Client: Which surface does this nanobody cover on its target, a LuxR family transcriptional regulator from Dermacoccus?

Target: MVDQARVGGPQGPAAESVLDTLTPREHEVFSHIAEGLTNRGIAKRLVVTEGAVEKHVQRIFTKLDLHTVGDEHRRVAAVLTFLRSS

Starting nanobody: EVQLVESGGGLVQPGGSLRLSCAASGRISYMKVAGWYRQAPGKGRELVAGITGNGRITGYADSVKGRFTISRDNAKNTLYLQMNSLRPEDTAVYYCAFLDVTRRPTSPSYYVYWGQGTLVTVSS

Co-folded model of the target and the binder:
Amino acid sequence: MVDQARVGGPQGPAAESVLDTLTPREHEVFSHIAEGLTNRGIAKRLVVTEGAVEKHVQRIFTKLDLHTVGDEHRRVAAVLTFLRSS
Amino acid sequence: EVQLVESGGGLVQPGGSLRLSCAASGRISYMKVAGWYRQAPGKGRELVAGITGNGRITGYADSVKGRFTISRDNAKNTLYLQMNSLRPEDTAVYYCAFLDVTRRPTSPSYYVYWGQGTLVTVSS
């Protein structure tokens, strides 16, 4: 197929990721962003208020240096940042 | 075990179209985010497009916006990349990847599953 083909299964550890700055709770919230859930969906999943989710989401965006206008653009950027860090 | 198999690559003329597929097998119900990457000869691998687990949010590299569309069919465990208006600079080996973002590793990384790649050549 290709000279450097990778087969399925886990690949070795990536270089240090910007995602390593996230707290365990922030990782949990980010996993649901990556799933595609809205803040309401995340709040329901985690059994917390939407306000609490929004706080975590804003902290995640700050840590990922995502200062773009509009929440939807930031969510796209966050997903792309995660994929690029992998 | 998770296995990813890309297909749909080939030789196409500039301005042409191809649709890449990535069929995932194994226990993949916990995979969340997925993407297509490419690596041109002599260059590093770059992210082309990404999609969330439920398919609601997609994102693209600037070089392919408006020409490429990522999608997924979770019932078939398949990821797609529709590539339109192809240019010679799109020539590369294209890889799909699925990431398990639900695991906070006690180790330093998340798990990423890669396919073996499919070659796309855009040439007259």

Consultant: Mainly a helical face, including the target's His27, Ala34, Glu35 and Arg75 to Arg84, plus the Gly36 loop and N-terminal tail. Numbering is sequential along each chain, with no antibody scheme. All structures are computed, and each binding change reflects how a prediction rates that variant's interface, not a measurement.

Client: What happens with Tyr111 to Ala and Tyr113 to Phe, in the binder's CDR3?

Consultant: The trial ranks about level with the start, which remains the running best. The pose shifts: Ala111 meets the target's Val7 where tyrosine grazed Pro10, and position 113 loses its own Pro10 contact. These tail contacts seem interchangeable.

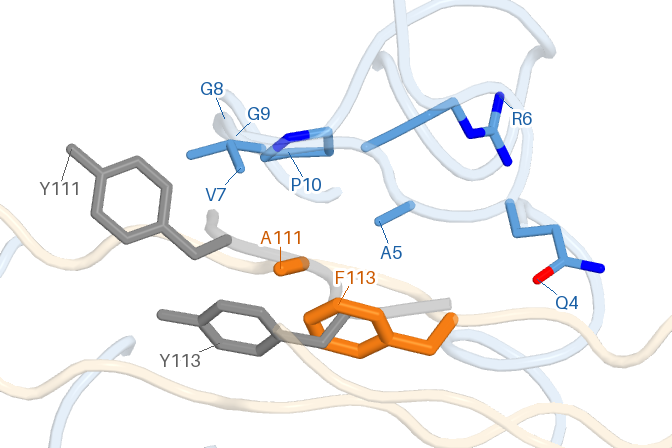
Tyr111 to Ala and Tyr113 to Phe near the target's Val7 and Pro10, with old side chains gray, new ones orange and target residues blue. The close-ups each come from a single predicted structure, whose polar contacts are dashed; a bond that most other predictions lack is treated as absent in the text.

Client: And Ser109 to Gly with Tyr110 to Trp, also in CDR3?

Consultant: Predicted affinity is lower, so both are dropped. Ser109 touched the target's Pro13, while Tyr110 lay against Leu19, His27 and Phe82 and hydrogen-bonded to His27. The variant has no reliable placement. Tryptophan is bulkier and lacks the hydroxyl, but glycine could also loosen the loop.

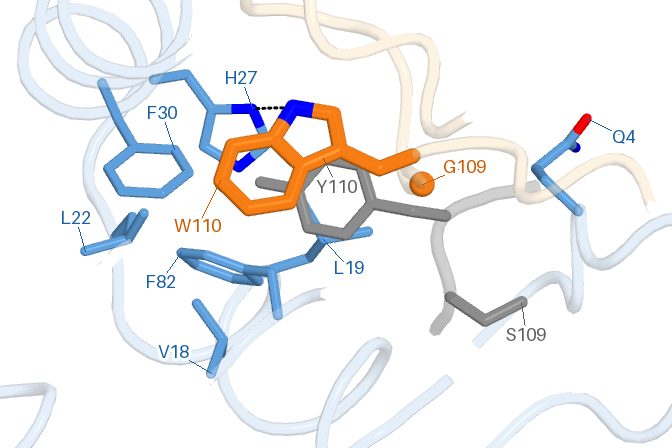
Ser109 to Gly and Tyr110 to Trp, with the target's Leu19, His27 and Phe82.

Client: What about Thr52 to Ser and Ile57 to Leu in CDR2?

Consultant: That pair comes out ahead in the prediction and becomes the running best. Serine only brushes the target's Ala34 and Gly36, where threonine sat snugly. Leu57 keeps the Arg75 and Val76 contacts and adds Gly36. As the pose shifts, the binder's Arg56 forms a salt bridge with Glu72, though it also nears the like-charged Arg75. Shedding two beta-branched side chains may let the loop settle better.

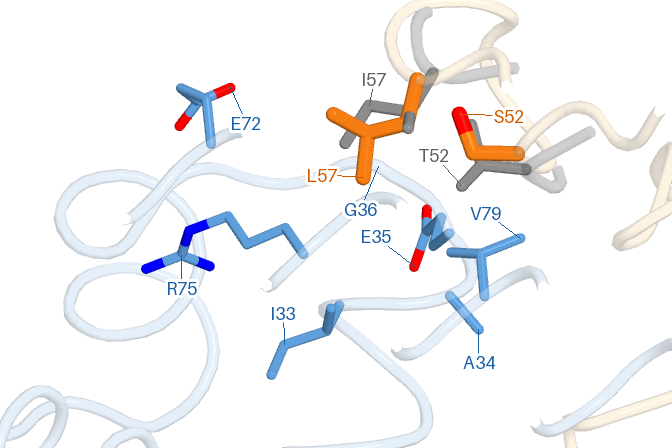
Thr52 to Ser and Ile57 to Leu among the target's Ala34, Gly36, Glu72 and Arg75.

Client: How does Gly35 to Asn in CDR1 fare, with Ser52 to Gly?

Consultant: It ranks far lower and is discarded. The binder's Gly35 skimmed the target's Leu83, and Ser52 skimmed Ala34 to Gly36; now the model cannot dock the nanobody with confidence. Asparagine may crowd Leu83, or glycine may leave CDR2 too flexible.

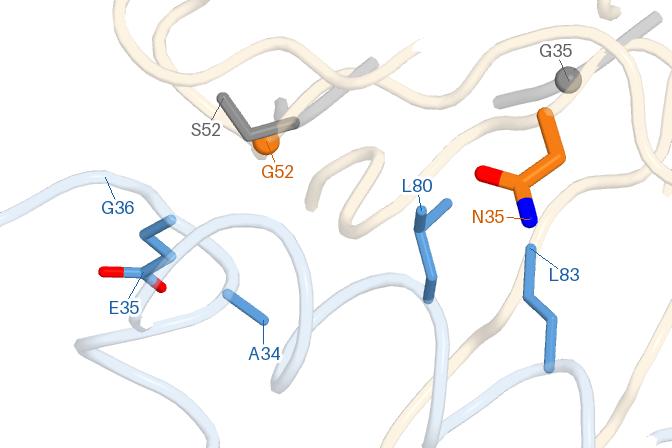
Gly35 to Asn and Ser52 to Gly by the target's Ala34, Gly36 and Leu83.

Client: Ser52 to His, together with Ser109 to Trp in CDR3?

Consultant: A large predicted loss, so the serines stay. Ser109 has no lasting contact in the running best, Ser52 lies close to the target's Ala34 to Gly36, and no dependable complex emerges with the two rings. Crowding at 52 is plausible but unproven.

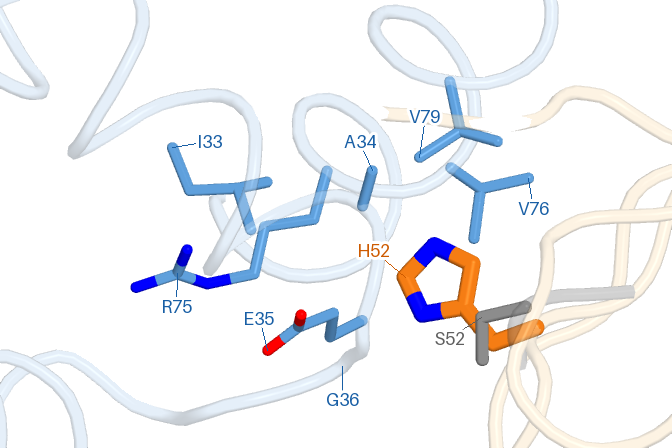
Ser52 to His beside the target's Ala34, Glu35 and Gly36.

Client: What does Val33 to Ala do alone, in CDR1?

Consultant: It comes out behind in the prediction and is not kept. Valine rested against the target's Ala34 and Leu83; alanine hardly reaches Ala34, and the pose moves. A new contact from the binder's Lys32 to Glu35 apparently cannot replace that hydrophobic filling.

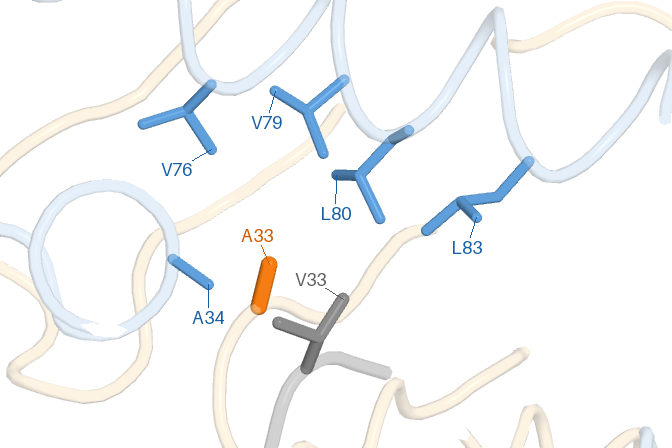
Val33 to Ala facing the target's Ala34 and Leu83.

Client: And Tyr113 to Gly in CDR3?

Consultant: Predicted affinity is essentially unchanged, and the running best stands. The contact with the target's Ala5 disappears, while a shifted pose brings the binder's Leu99 against Ser86. As with phenylalanine earlier, losing this tail contact seems to cost little.

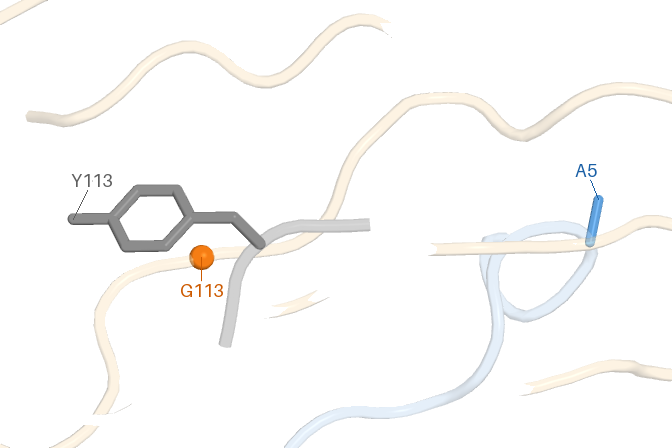
Tyr113 to Gly near the target's Ala5.

Client: Ser52 to Tyr, paired with Ser107 to Met in CDR3?

Consultant: This trial falls far behind in the prediction and is set aside. No trustworthy pose remains. Ser107 had no regular partner, so I suspect tyrosine is too large beside the target's Ala34 to Gly36, although methionine may contribute.

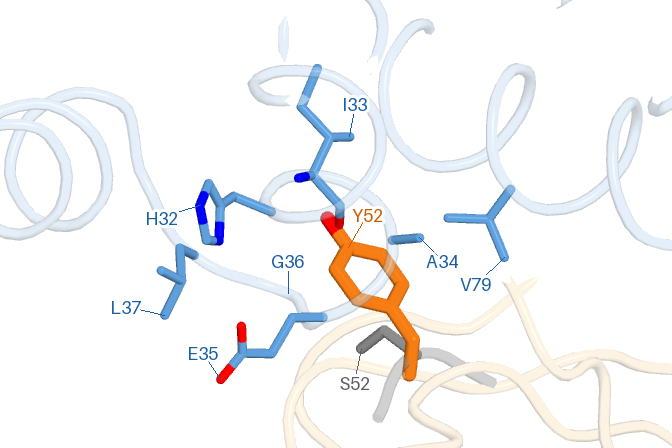
Ser52 to Tyr, laid onto the earlier design's pose, by the target's Ala34, Glu35 and Gly36.

Client: What of Ser52 to Ile with Ser109 to Leu?

Consultant: Predicted affinity is much lower, and neither carries forward. The binding position again becomes uncertain. Threonine was accommodated against the target's Ala34 and Gly36, so isoleucine's extra bulk or missing hydroxyl may matter more than its branching. Leucine at the previously unengaged 109 could share the blame.

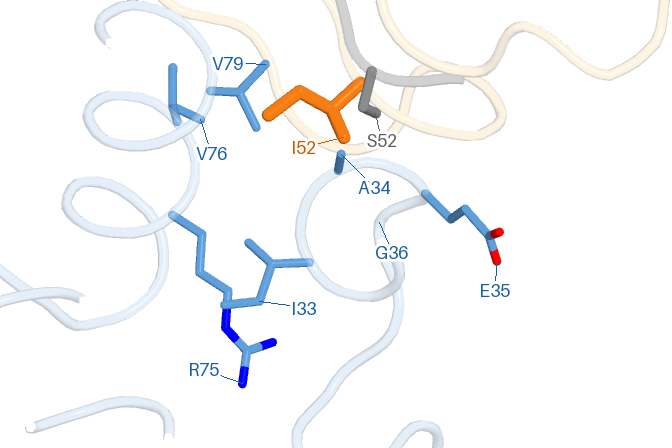
Ser52 to Ile next to the target's Ile33, Ala34 and Gly36.

Client: How about Asp100 to Gly and Val112 to Ala in CDR3?

Consultant: They bring a predicted gain and join the running best. Position 100 has no stable target contact either way, and 112 trades the target's Gly8 for a faint touch on Ala5 and Arg6. The binder's Leu57 exchanges Gly36 for Val79, a more hydrophobic partner, but the contacts don't really explain the gain.

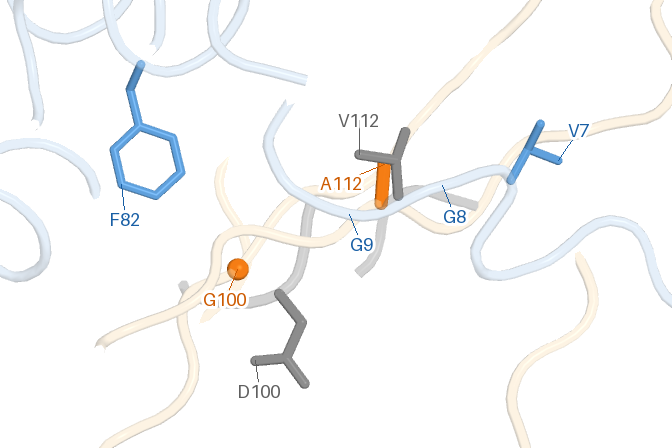
Asp100 to Gly and Val112 to Ala, with the target's Val7, Gly8 and Phe82.

Client: Gly53 to Pro, in CDR2?

Consultant: The variant ranks much lower, so glycine stays. Its backbone hydrogen-bonded to the backbone of the target's Ala34 and Glu35; with proline, no credible arrangement is found. Proline lacks an amide hydrogen and restricts the backbone, which probably breaks that pairing.

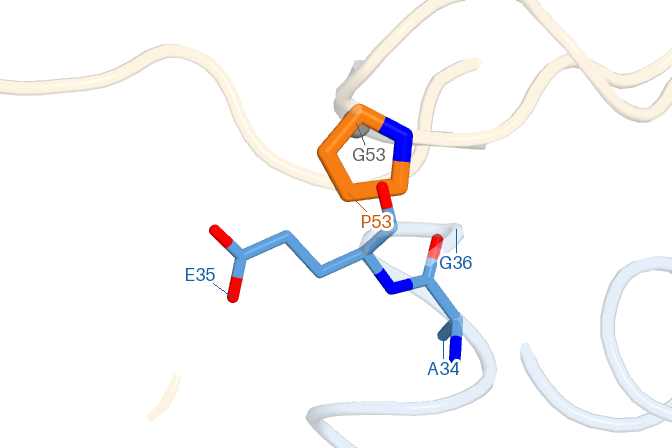
Gly53 to Pro, laid onto the earlier design's pose, beside the target's Ala34, Glu35 and Gly36.

Client: What does Arg103 to Leu give in CDR3?

Consultant: Predicted affinity is higher, making this the running best. Arginine had no settled partner, whereas leucine lies against the target's His27 and Glu28. A compact hydrophobic group likely covers the histidine ring and glutamate's carbon stem better than a long, mobile, charged one.

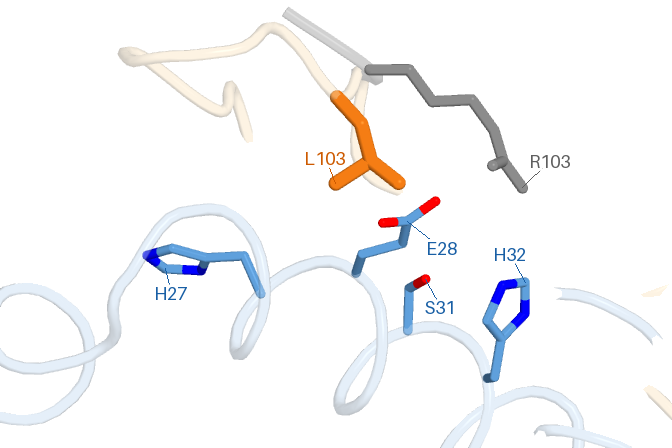
Arg103 to Leu by the target's His27 and Glu28.

Client: And Asn54 to His with Arg56 to Ala, in CDR2?

Consultant: The predicted loss is large, and both are rejected. Asn54 hydrogen-bonded to the backbone of the target's Glu35 and Gly36, while Arg56 bonded to Gly36's backbone and paired with Glu72. The variant has no convincing pose, presumably because this polar network is disrupted, by either mutation or both.

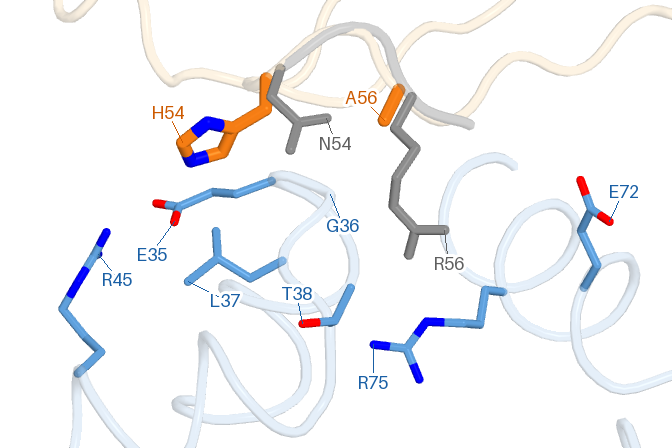
Asn54 to His and Arg56 to Ala near the target's Glu35, Gly36 and Glu72.

Client: Ser52 to Asp, plus Leu99 to Tyr in CDR3?

Consultant: Together they rank far lower and go no further. Ser52 lightly touched the target's Ala34 to Gly36 and Val79, and Leu99 nestled against Phe82, Leu83 and Ser86. The modelled complex is now unreliable. Aspartate may bury a charge near Glu35, or tyrosine may overfill leucine's place.

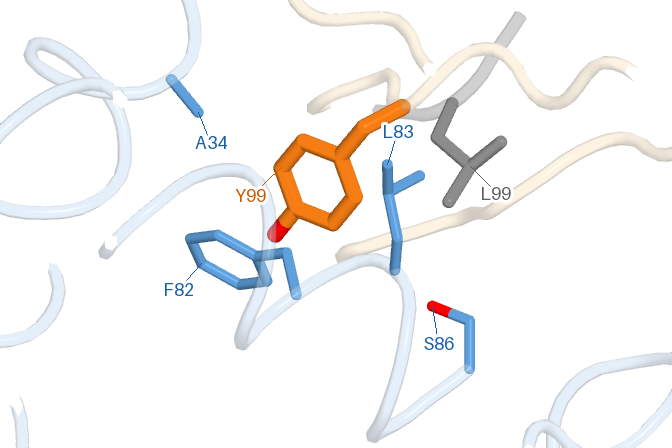
Leu99 to Tyr among the target's Phe82, Leu83 and Ser86.

Client: What about Arg56 to Tyr by itself?

Consultant: It comes out far behind in the prediction, so arginine remains. Tyrosine holds no consistent contact, giving up the salt bridge to the target's Glu72 and the hydrogen bond to Gly36. This single mutation suggests those bonds outweigh any repulsion from Arg75.

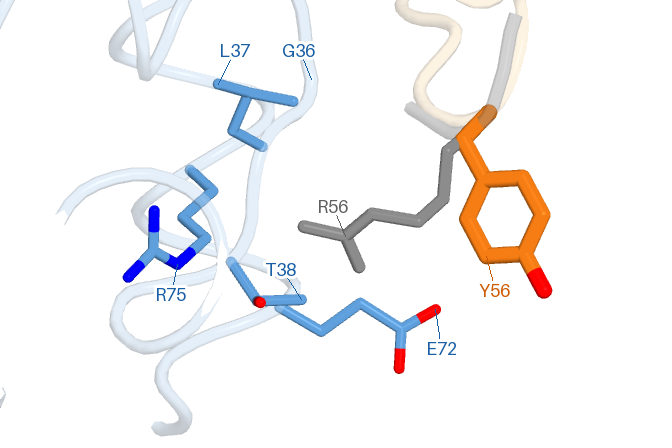
Arg56 to Tyr with the target's Gly36, Glu72 and Arg75.

Client: And Gly59 to Phe in CDR2, with Pro108 to Leu in CDR3?

Consultant: Predicted affinity drops sharply, and the running best holds. Glycine grazed the target's Val76 and Leu80; phenylalanine meets Ala77, while position 108 keeps touching His27. The pose shifts, and despite new CDR1 bonds to Ser31 and Glu35, the binder's Val33 loses Phe82 and Leu83, and Tyr37 loses its hydrogen bond to Leu83. The ring may prise the surfaces apart, though its effect isn't isolated.

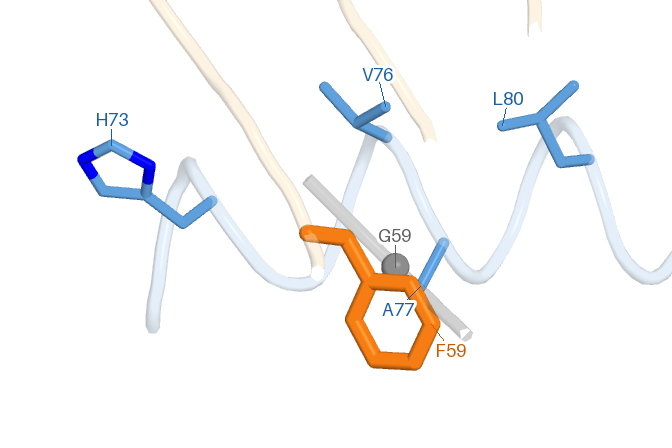
Gly59 to Phe against the target's Val76, Ala77 and Leu80.

Client: Which design is best overall?

Consultant: The one combining Thr52 to Ser, Ile57 to Leu, Asp100 to Gly, Arg103 to Leu and Val112 to Ala. It ranks far higher than the start, with a confidently predicted interface.

Final nanobody: EVQLVESGGGLVQPGGSLRLSCAASGRISYMKVAGWYRQAPGKGRELVAGISGNGRLTGYADSVKGRFTISRDNAKNTLYLQMNSLRPEDTAVYYCAFLGVTLRPTSPSYYAYWGQGTLVTVSS

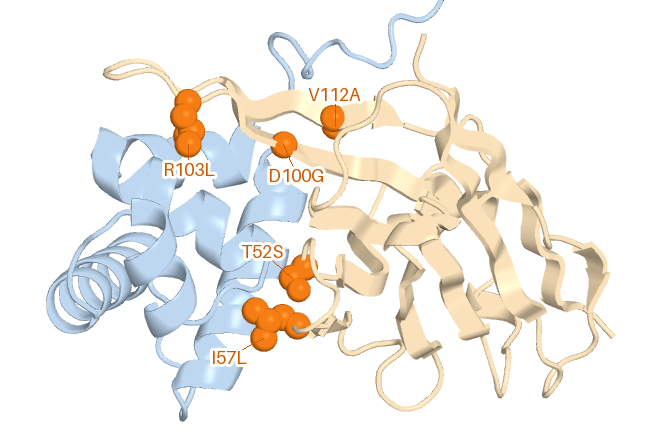
The whole final complex, with the target pale blue, the binder pale orange and side chains that differ from the start as orange spheres.

Client: So what does this target want from a binder?

Consultant: The predictions favor hydrophobic cover of the target's Phe82 and Leu83 by the binder's Val33 and Leu99, supported by framework Tyr37 and Leu47. In CDR2, they favor Gly53 and Asn54 bonding to the backbone of the target's Ala34 to Gly36, a positive Arg56 reaching Glu72, and an aliphatic Leu57 against Val76 and Val79. Around the target's His27, they favor leucine at binder position 103 and a hydrogen-bonding tyrosine at 110. Tail contacts appear to matter little.

They argue against proline at binder position 53, shrinking Val33 or replacing Arg56. More tentatively, since those mutations came in pairs, they favor a small hydroxyl side chain at 52 and avoiding added bulk at 35, 59 and 99.